Side-chain replacements in a minibinder against toxin YoeB

The target is toxin YoeB from Bacteria candidate phyla.

Target sequence: MIEIVYSRSFLKDAKHLPAATQTKLADVIVLLSIHPFDTRLHTKKLSGELTGYFSCRITRDWRVIFLFHDKDTIELLAVGHRKDMYR

Starting minibinder sequence: MSERERLAEELSREFRRLSERLKRGTSLETQIALAHVAFRLKEADEERARRLAEEFLREAGKRSSAVAAFFEILFG

A model of the two together, with the target as the first chain:
Amino acid sequence: MIEIVYSRSFLKDAKHLPAATQTKLADVIVLLSIHPFDTRLHTKKLSGELTGYFSCRITRDWRVIFLFHDKDTIELLAVGHRKDMYR
Amino acid sequence: MSERERLAEELSREFRRLSERLKRGTSLETQIALAHVAFRLKEADEERARRLAEEFLREAGKRSSAVAAFFEILFG
Repeated sequence: MIEIVYSRSFLKDAKHLPAATQTKLADVIVLLSIHPFDTRLHTKKLSGELTGYFSCRITRDWRVIFLFHDKDTIELLAVGHRKDMYR
Repeated sequence: MSERERLAEELSREFRRLSERLKRGTSLETQIALAHVAFRLKEADEERARRLAEEFLREAGKRSSAVAAFFEILFG
């Protein structure tokens, strides 16, 4: 099972999500800890300035940005709307 | 006893039951169920939800870092 850690920025953004999105975020965090490349997550390796980071979906419009510290640890870095996510 | 209070008591018992199951082993379904019960309990009785979440973090947080992360979102 993969250990989940989080940045302070992630926690702040997550607290302001709509209630329905927070519920789905719980599903995403649990699934990441077990199967980070499960097809339901739509995990993508990012490029450019975000090389080394990954994204996955909460819903069509909401994303989580994360990185692997190692094979057994993921850090959650950001959560937000897809239009604002990569700025 | 009000309907909200009855719901809060029901959810508290379920929270404790699921917490105990996690001590014996983790599963995707058990972790998700506990996170959802905690969310619902927060809506019904936030003070009780916070107390149970704090107890979980103290006793079992290392066994489910995903649930612990979610509880920090809800209550931290």

Every structure and every effect on binding described here is predicted by computation, not measured.

1. The first mutant carries E72K, in helix 4 of the binder, and shows a large predicted gain over the starting design. The glutamate lies against target Y6 and L11, whereas the lysine keeps only Y6. No new contact accounts for the gain, so the reversal of charge may itself be what suits this site. The mutant becomes the template, the best design so far, on which further replacements are made and against which they are judged.

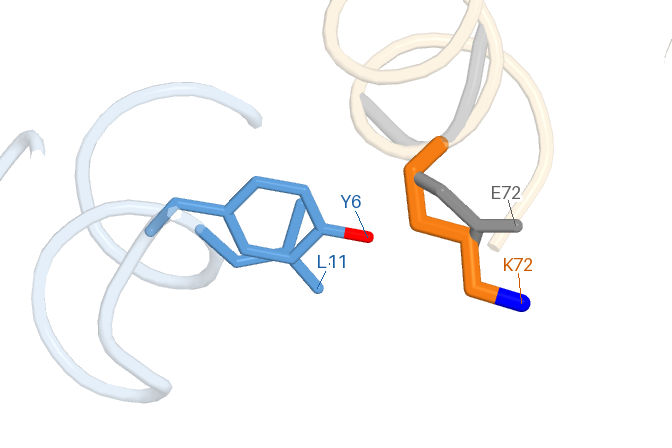
E72K beside target Y6 and L11, with the old side chain in gray, the new one in orange and target residues in blue. Each close-up shows one of several predicted models, with close polar atoms joined by dashes; the text goes by what most predictions agree on, which may be fewer bonds.

2. Combining F39V in helix 2 with K72F leads to a predicted loss. Binder F39 rests on target A19 and T23, while the shorter valine only grazes T23. The new F72 still meets target Y6 but carries no charge. Elsewhere, binder H36 picks up target T23, and binder I73 loses target K15. Either the reduced bulk at 39 or the missing charge at 72 could be responsible.

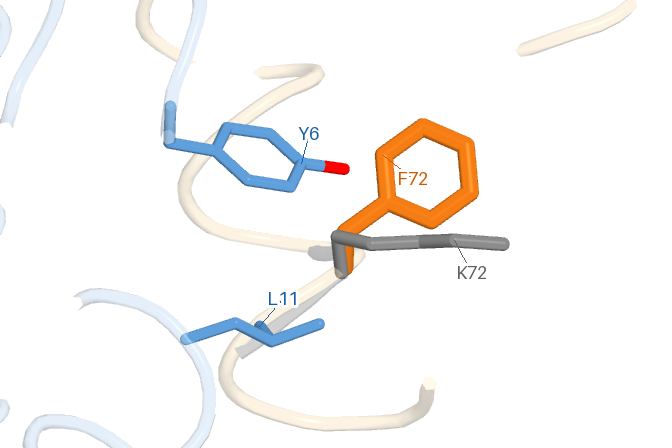
K72F with target Y6 and L11.

3. S65D, in helix 4, brings a large predicted loss. The serine sits against target E3 and I4 and hydrogen-bonds to the backbone of I4, in a strand. The mutant cannot be placed reliably on the target, so its contacts are unknown. Aspartate lacks the serine's hydrogen-bond donor and would put a negative charge beside target E3, both plausible costs.

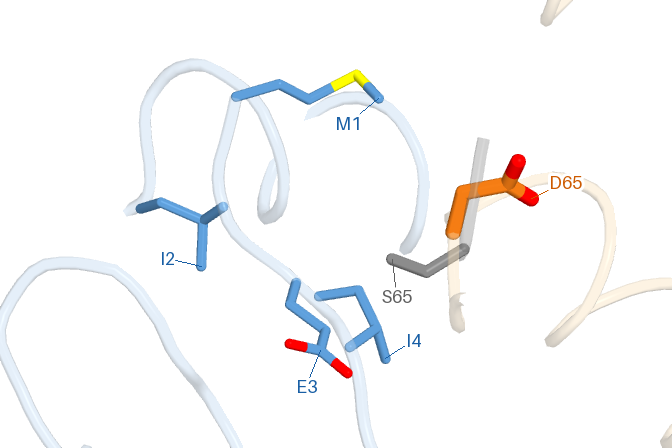
S65D with target M1, I2, E3 and I4.

4. With L28E, in helix 2, the result is a large predicted gain. The leucine touches target V30 and I34. Glutamate gives up V30, keeps I34 and forms a salt bridge with target R40, while binder K62 comes into contact with target E3. Position 28 appears to lie at the rim of a hydrophobic patch, where pairing with a charge is worth more than extra nonpolar contact. The template now holds E28 and K72.

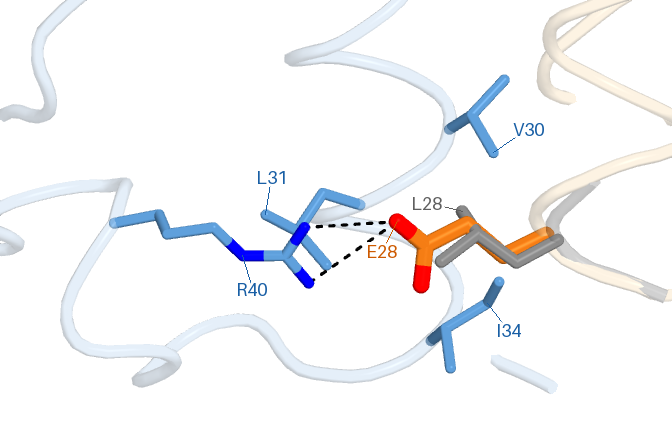
L28E among target V30, L31, I34 and R40.

5. A large predicted loss follows from Q31E in helix 2 together with R63M in a loop. Binder residue 31 contacts target V30 in either form, but a charge is probably less welcome than a neutral amide against that nonpolar side chain. Binder R63 only brushes target M1, and methionine finds no lasting partner. Target T23 exchanges binder F39 for H36, and binder K62 leaves target E3. The effects of the two replacements cannot be separated.

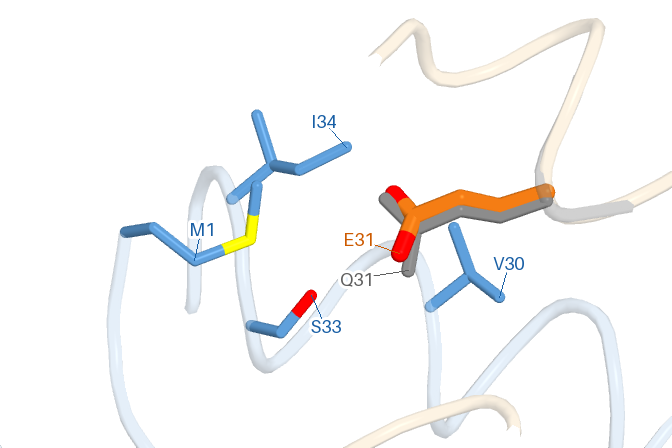
Q31E near target M1, V30, S33 and I34.

6. The pair E28L and F70L produces a large predicted loss. The first replacement removes the acid that pairs with target R40, and the second removes a helix 4 ring that lies on target Q22 and A26. No dependable arrangement of the complex emerges. Since mutant 1 has a defined interface and differs from this one only at position 70, the leucine there probably adds to the cost of undoing L28E.

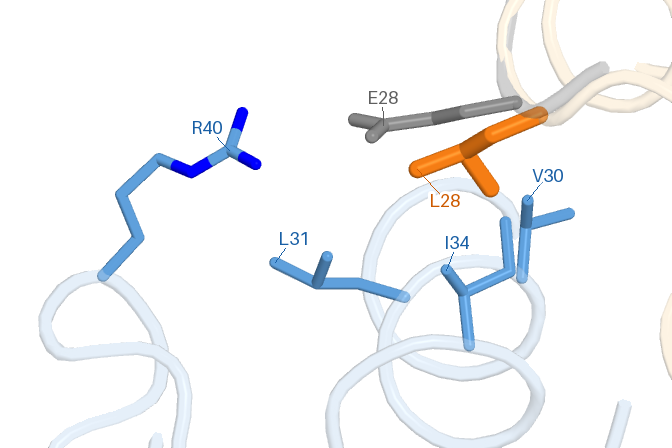
E28L, superimposed on the template's pose, with target V30, L31, I34 and R40.

7. E28I with K72E gives a large predicted loss. Isoleucine covers target V30, L31 and I34 but cannot form the salt bridge to R40. Binder E72 recovers target L11 alongside Y6, and binder K62 loses target E3. Broader nonpolar contact evidently does not make up for withdrawing E28 and K72, each of which brings a predicted gain when introduced singly.

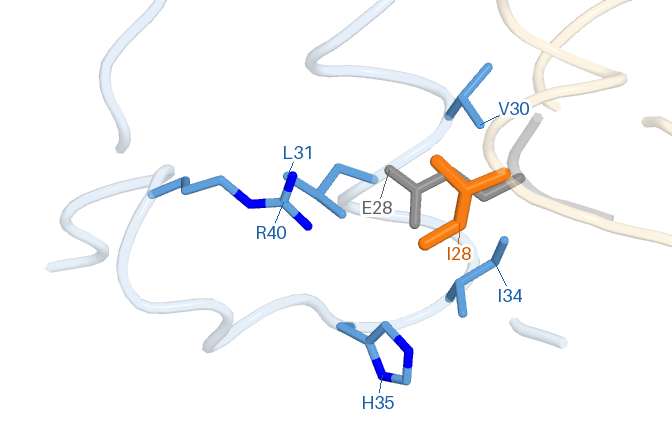
E28I with target V30, L31, I34, H35 and R40.

8. For H36R, in helix 2, the prediction is a large loss. The histidine hydrogen-bonds to target D27, and arginine turns this into a salt bridge with the same residue. These contacts do not explain the result. The longer, more flexible side chain may fit the space less well, and a new charge pair is clearly no guarantee of improvement.

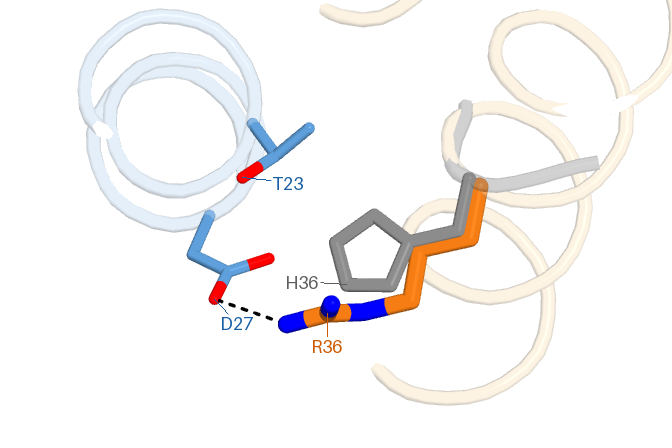
H36R facing target T23 and D27.

9. Making F70W and I73R together in helix 4 causes a large predicted loss. In the template, F70 lies on target Q22 and A26, and I73 nestles among target L11, A14 and K15. The mutant's position on the target is uncertain. Tryptophan may be too bulky, and arginine would bring a positive charge into a largely nonpolar site beside a lysine, but neither is tested alone.

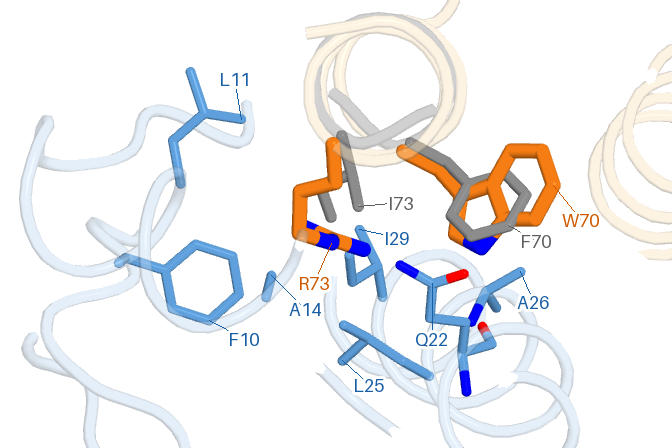
I73R and F70W with target F10, L11, A14, Q22, L25, A26 and I29.

10. The single replacement I73Y yields a large predicted loss. There is no trustworthy model of how tyrosine would meet target L11, A14 and K15, the isoleucine's partners. A site sized for a compact aliphatic side chain would explain this result and would also fit the arginine mutant.

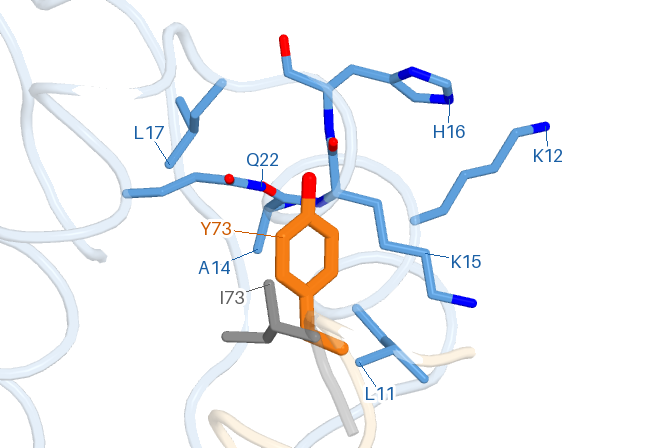
I73Y, superimposed on the template's pose, with target residues including L11, A14, K15 and Q22.

11. A69P, in helix 4, results in a large predicted loss. The alanine's methyl group touches target Y6, and the proline mutant has no well-defined binding mode. Proline lacks the backbone amide hydrogen that a helix needs, so it probably distorts the segment that presents binder S65, F70, K72 and I73 to the target.

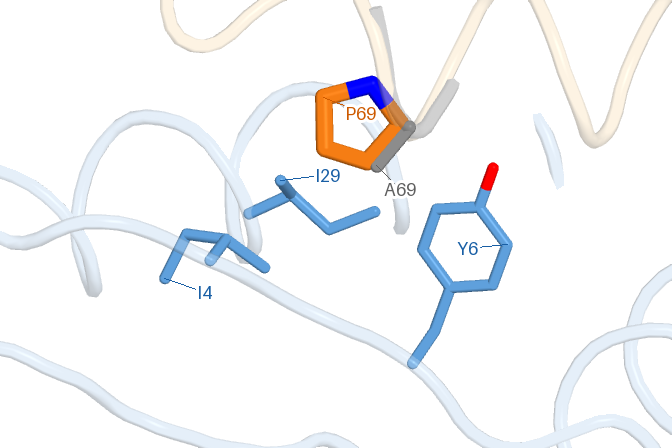
A69P with target I4, Y6 and I29.

12. I32T in helix 2, combined with F70Y, gives a predicted gain. Threonine keeps the isoleucine's contacts with target D27 and V30, offering a more polar neighbour to the aspartate. Tyrosine stays on target A26 and adds a hydrogen bond to the backbone of target Q22. Binder I73 also reaches target Q22, while binder F39 and K62 lose target T23 and E3, respectively. The hydrogen bond is an attractive explanation, although neither replacement can be credited alone. Both join E28 and K72 in the template.

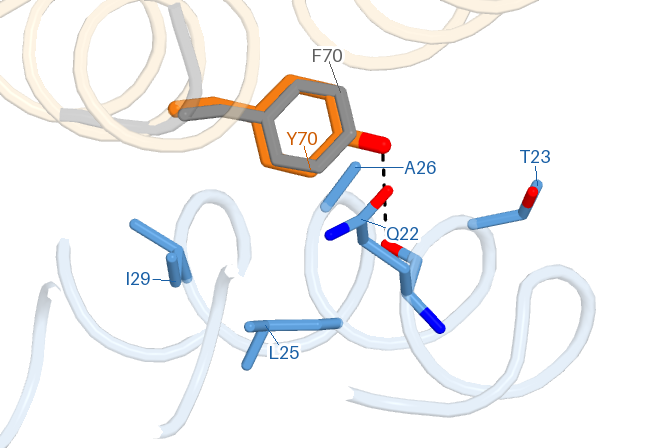
F70Y with target Q22, T23, L25, A26 and I29.

13. The mutant bearing S65R and K72M shows a large predicted loss. Arginine still touches target E3 but forfeits the hydrogen bond to the target I4 backbone. Methionine retains only target Y6, whereas K72 in this template also reaches target L11. The wider interface shifts: binder A69, Y70 and I73 gain target I4, I29 and F10, respectively, but I73 leaves target A14 and K15, and binder T26 leaves target M1. A need for serine at 65 and a preference for lysine at 72 are both consistent with this.

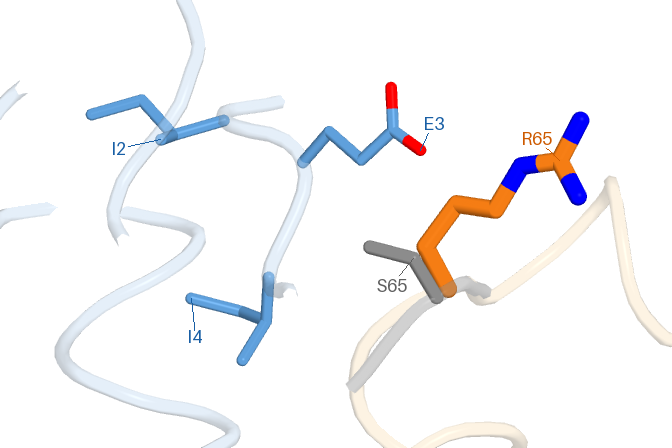
S65R beside target I2, E3 and I4.

14. F39V and K72F, the pair from mutant 2, give a large predicted loss on the present template. Here binder F39 contacts target A19 and Q22, and binder K72 contacts target Y6 and L11. The mutant settles into no reliable position, so contacts cannot show why the penalty is greater this time. The pair is disfavoured in both backgrounds, with the share of each replacement unresolved.

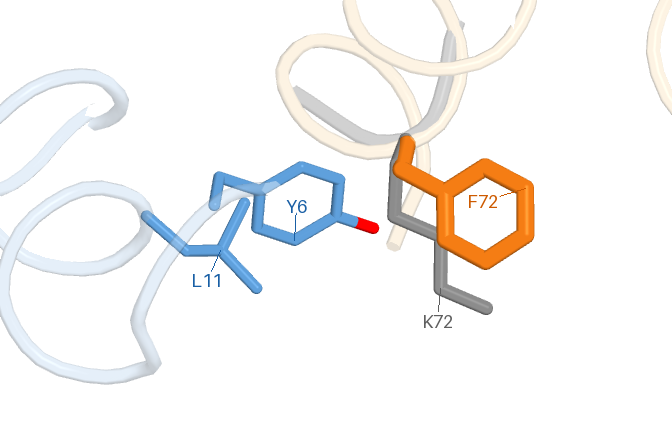
K72F next to target Y6 and L11.

15. A predicted loss accompanies T26R, in a loop, combined with K72T. Arginine touches target M1, as the threonine it replaces does. The new T72 keeps target Y6 and L11 and adds a hydrogen bond to Y6, while binder I73 loses target K15. The added bond does not secure a gain, perhaps because the positive charge at 72 matters more, though R26 may also contribute.

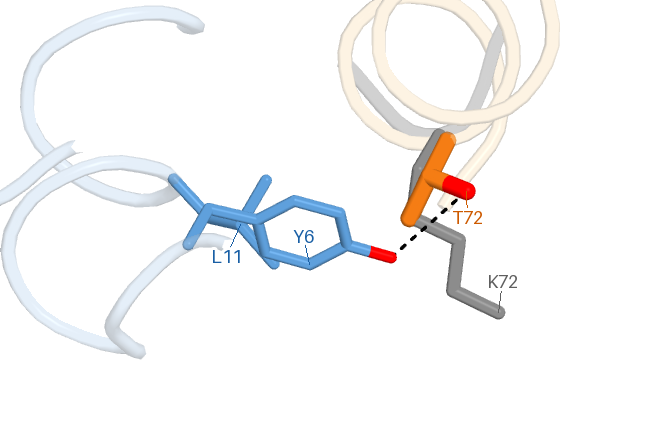
K72T with target Y6 and L11.

16. Q31Y together with A69S leads to a large predicted loss. The template's Q31 rests on target V30 and its A69 on target Y6, but the mutant's placement is too uncertain to assign contacts. Tyrosine may crowd the surface around V30, or the serine hydroxyl may suit the helix and the neighbouring ring less well than alanine does.

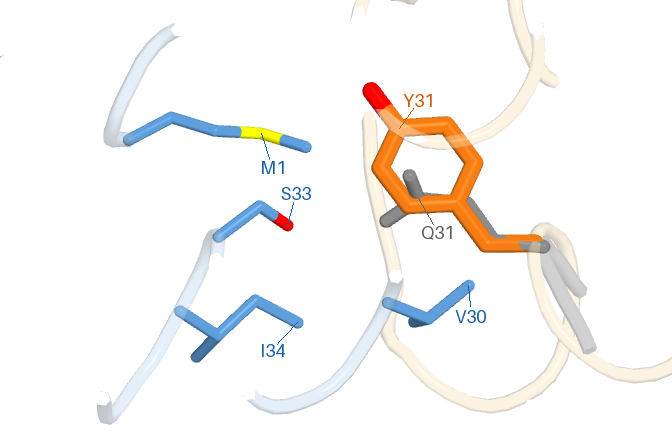
Q31Y near target M1, V30, S33 and I34.

The best design overall is mutant 12, which carries L28E, I32T, F70Y and E72K. It shows a large predicted gain over the starting design, and its interface is modelled with confidence.

Final sequence: MSERERLAEELSREFRRLSERLKRGTSEETQTALAHVAFRLKEADEERARRLAEEFLREAGKRSSAVAAYFKILFG

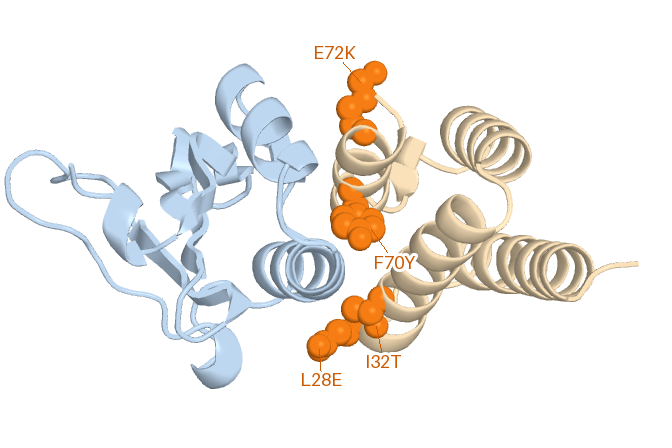
The final complex, with the target in pale blue, the binder in pale orange and side chains that differ from the start as orange spheres.

Against YoeB, the predictions favour a binder that lays helices 2 and 4 across nonpolar target surface and secures them with well-placed polar groups. The clearest preferences, each shown by a single replacement, are for glutamate at 28, which pairs with target R40, and lysine over glutamate at 72, near target Y6. On helix 2, they also favour histidine at 36 for target D27. On helix 4, they favour serine at 65 for the target I4 backbone, alanine at 69 against target Y6, and isoleucine at 73 among target L11, A14 and K15. Support for a neutral Q31 and a small T32 by target V30, an aromatic F39 by target A19, and Y70 bonded to the target Q22 backbone rests on paired replacements.

The predictions argue against an acid at 65 or 72, arginine at 36, proline at 69 and tyrosine at 73, and against trading the salt bridge at 28 for nonpolar contact. An added hydrogen bond or charge pair is not sufficient in itself, and seems to help only where the side chain also fits its surroundings.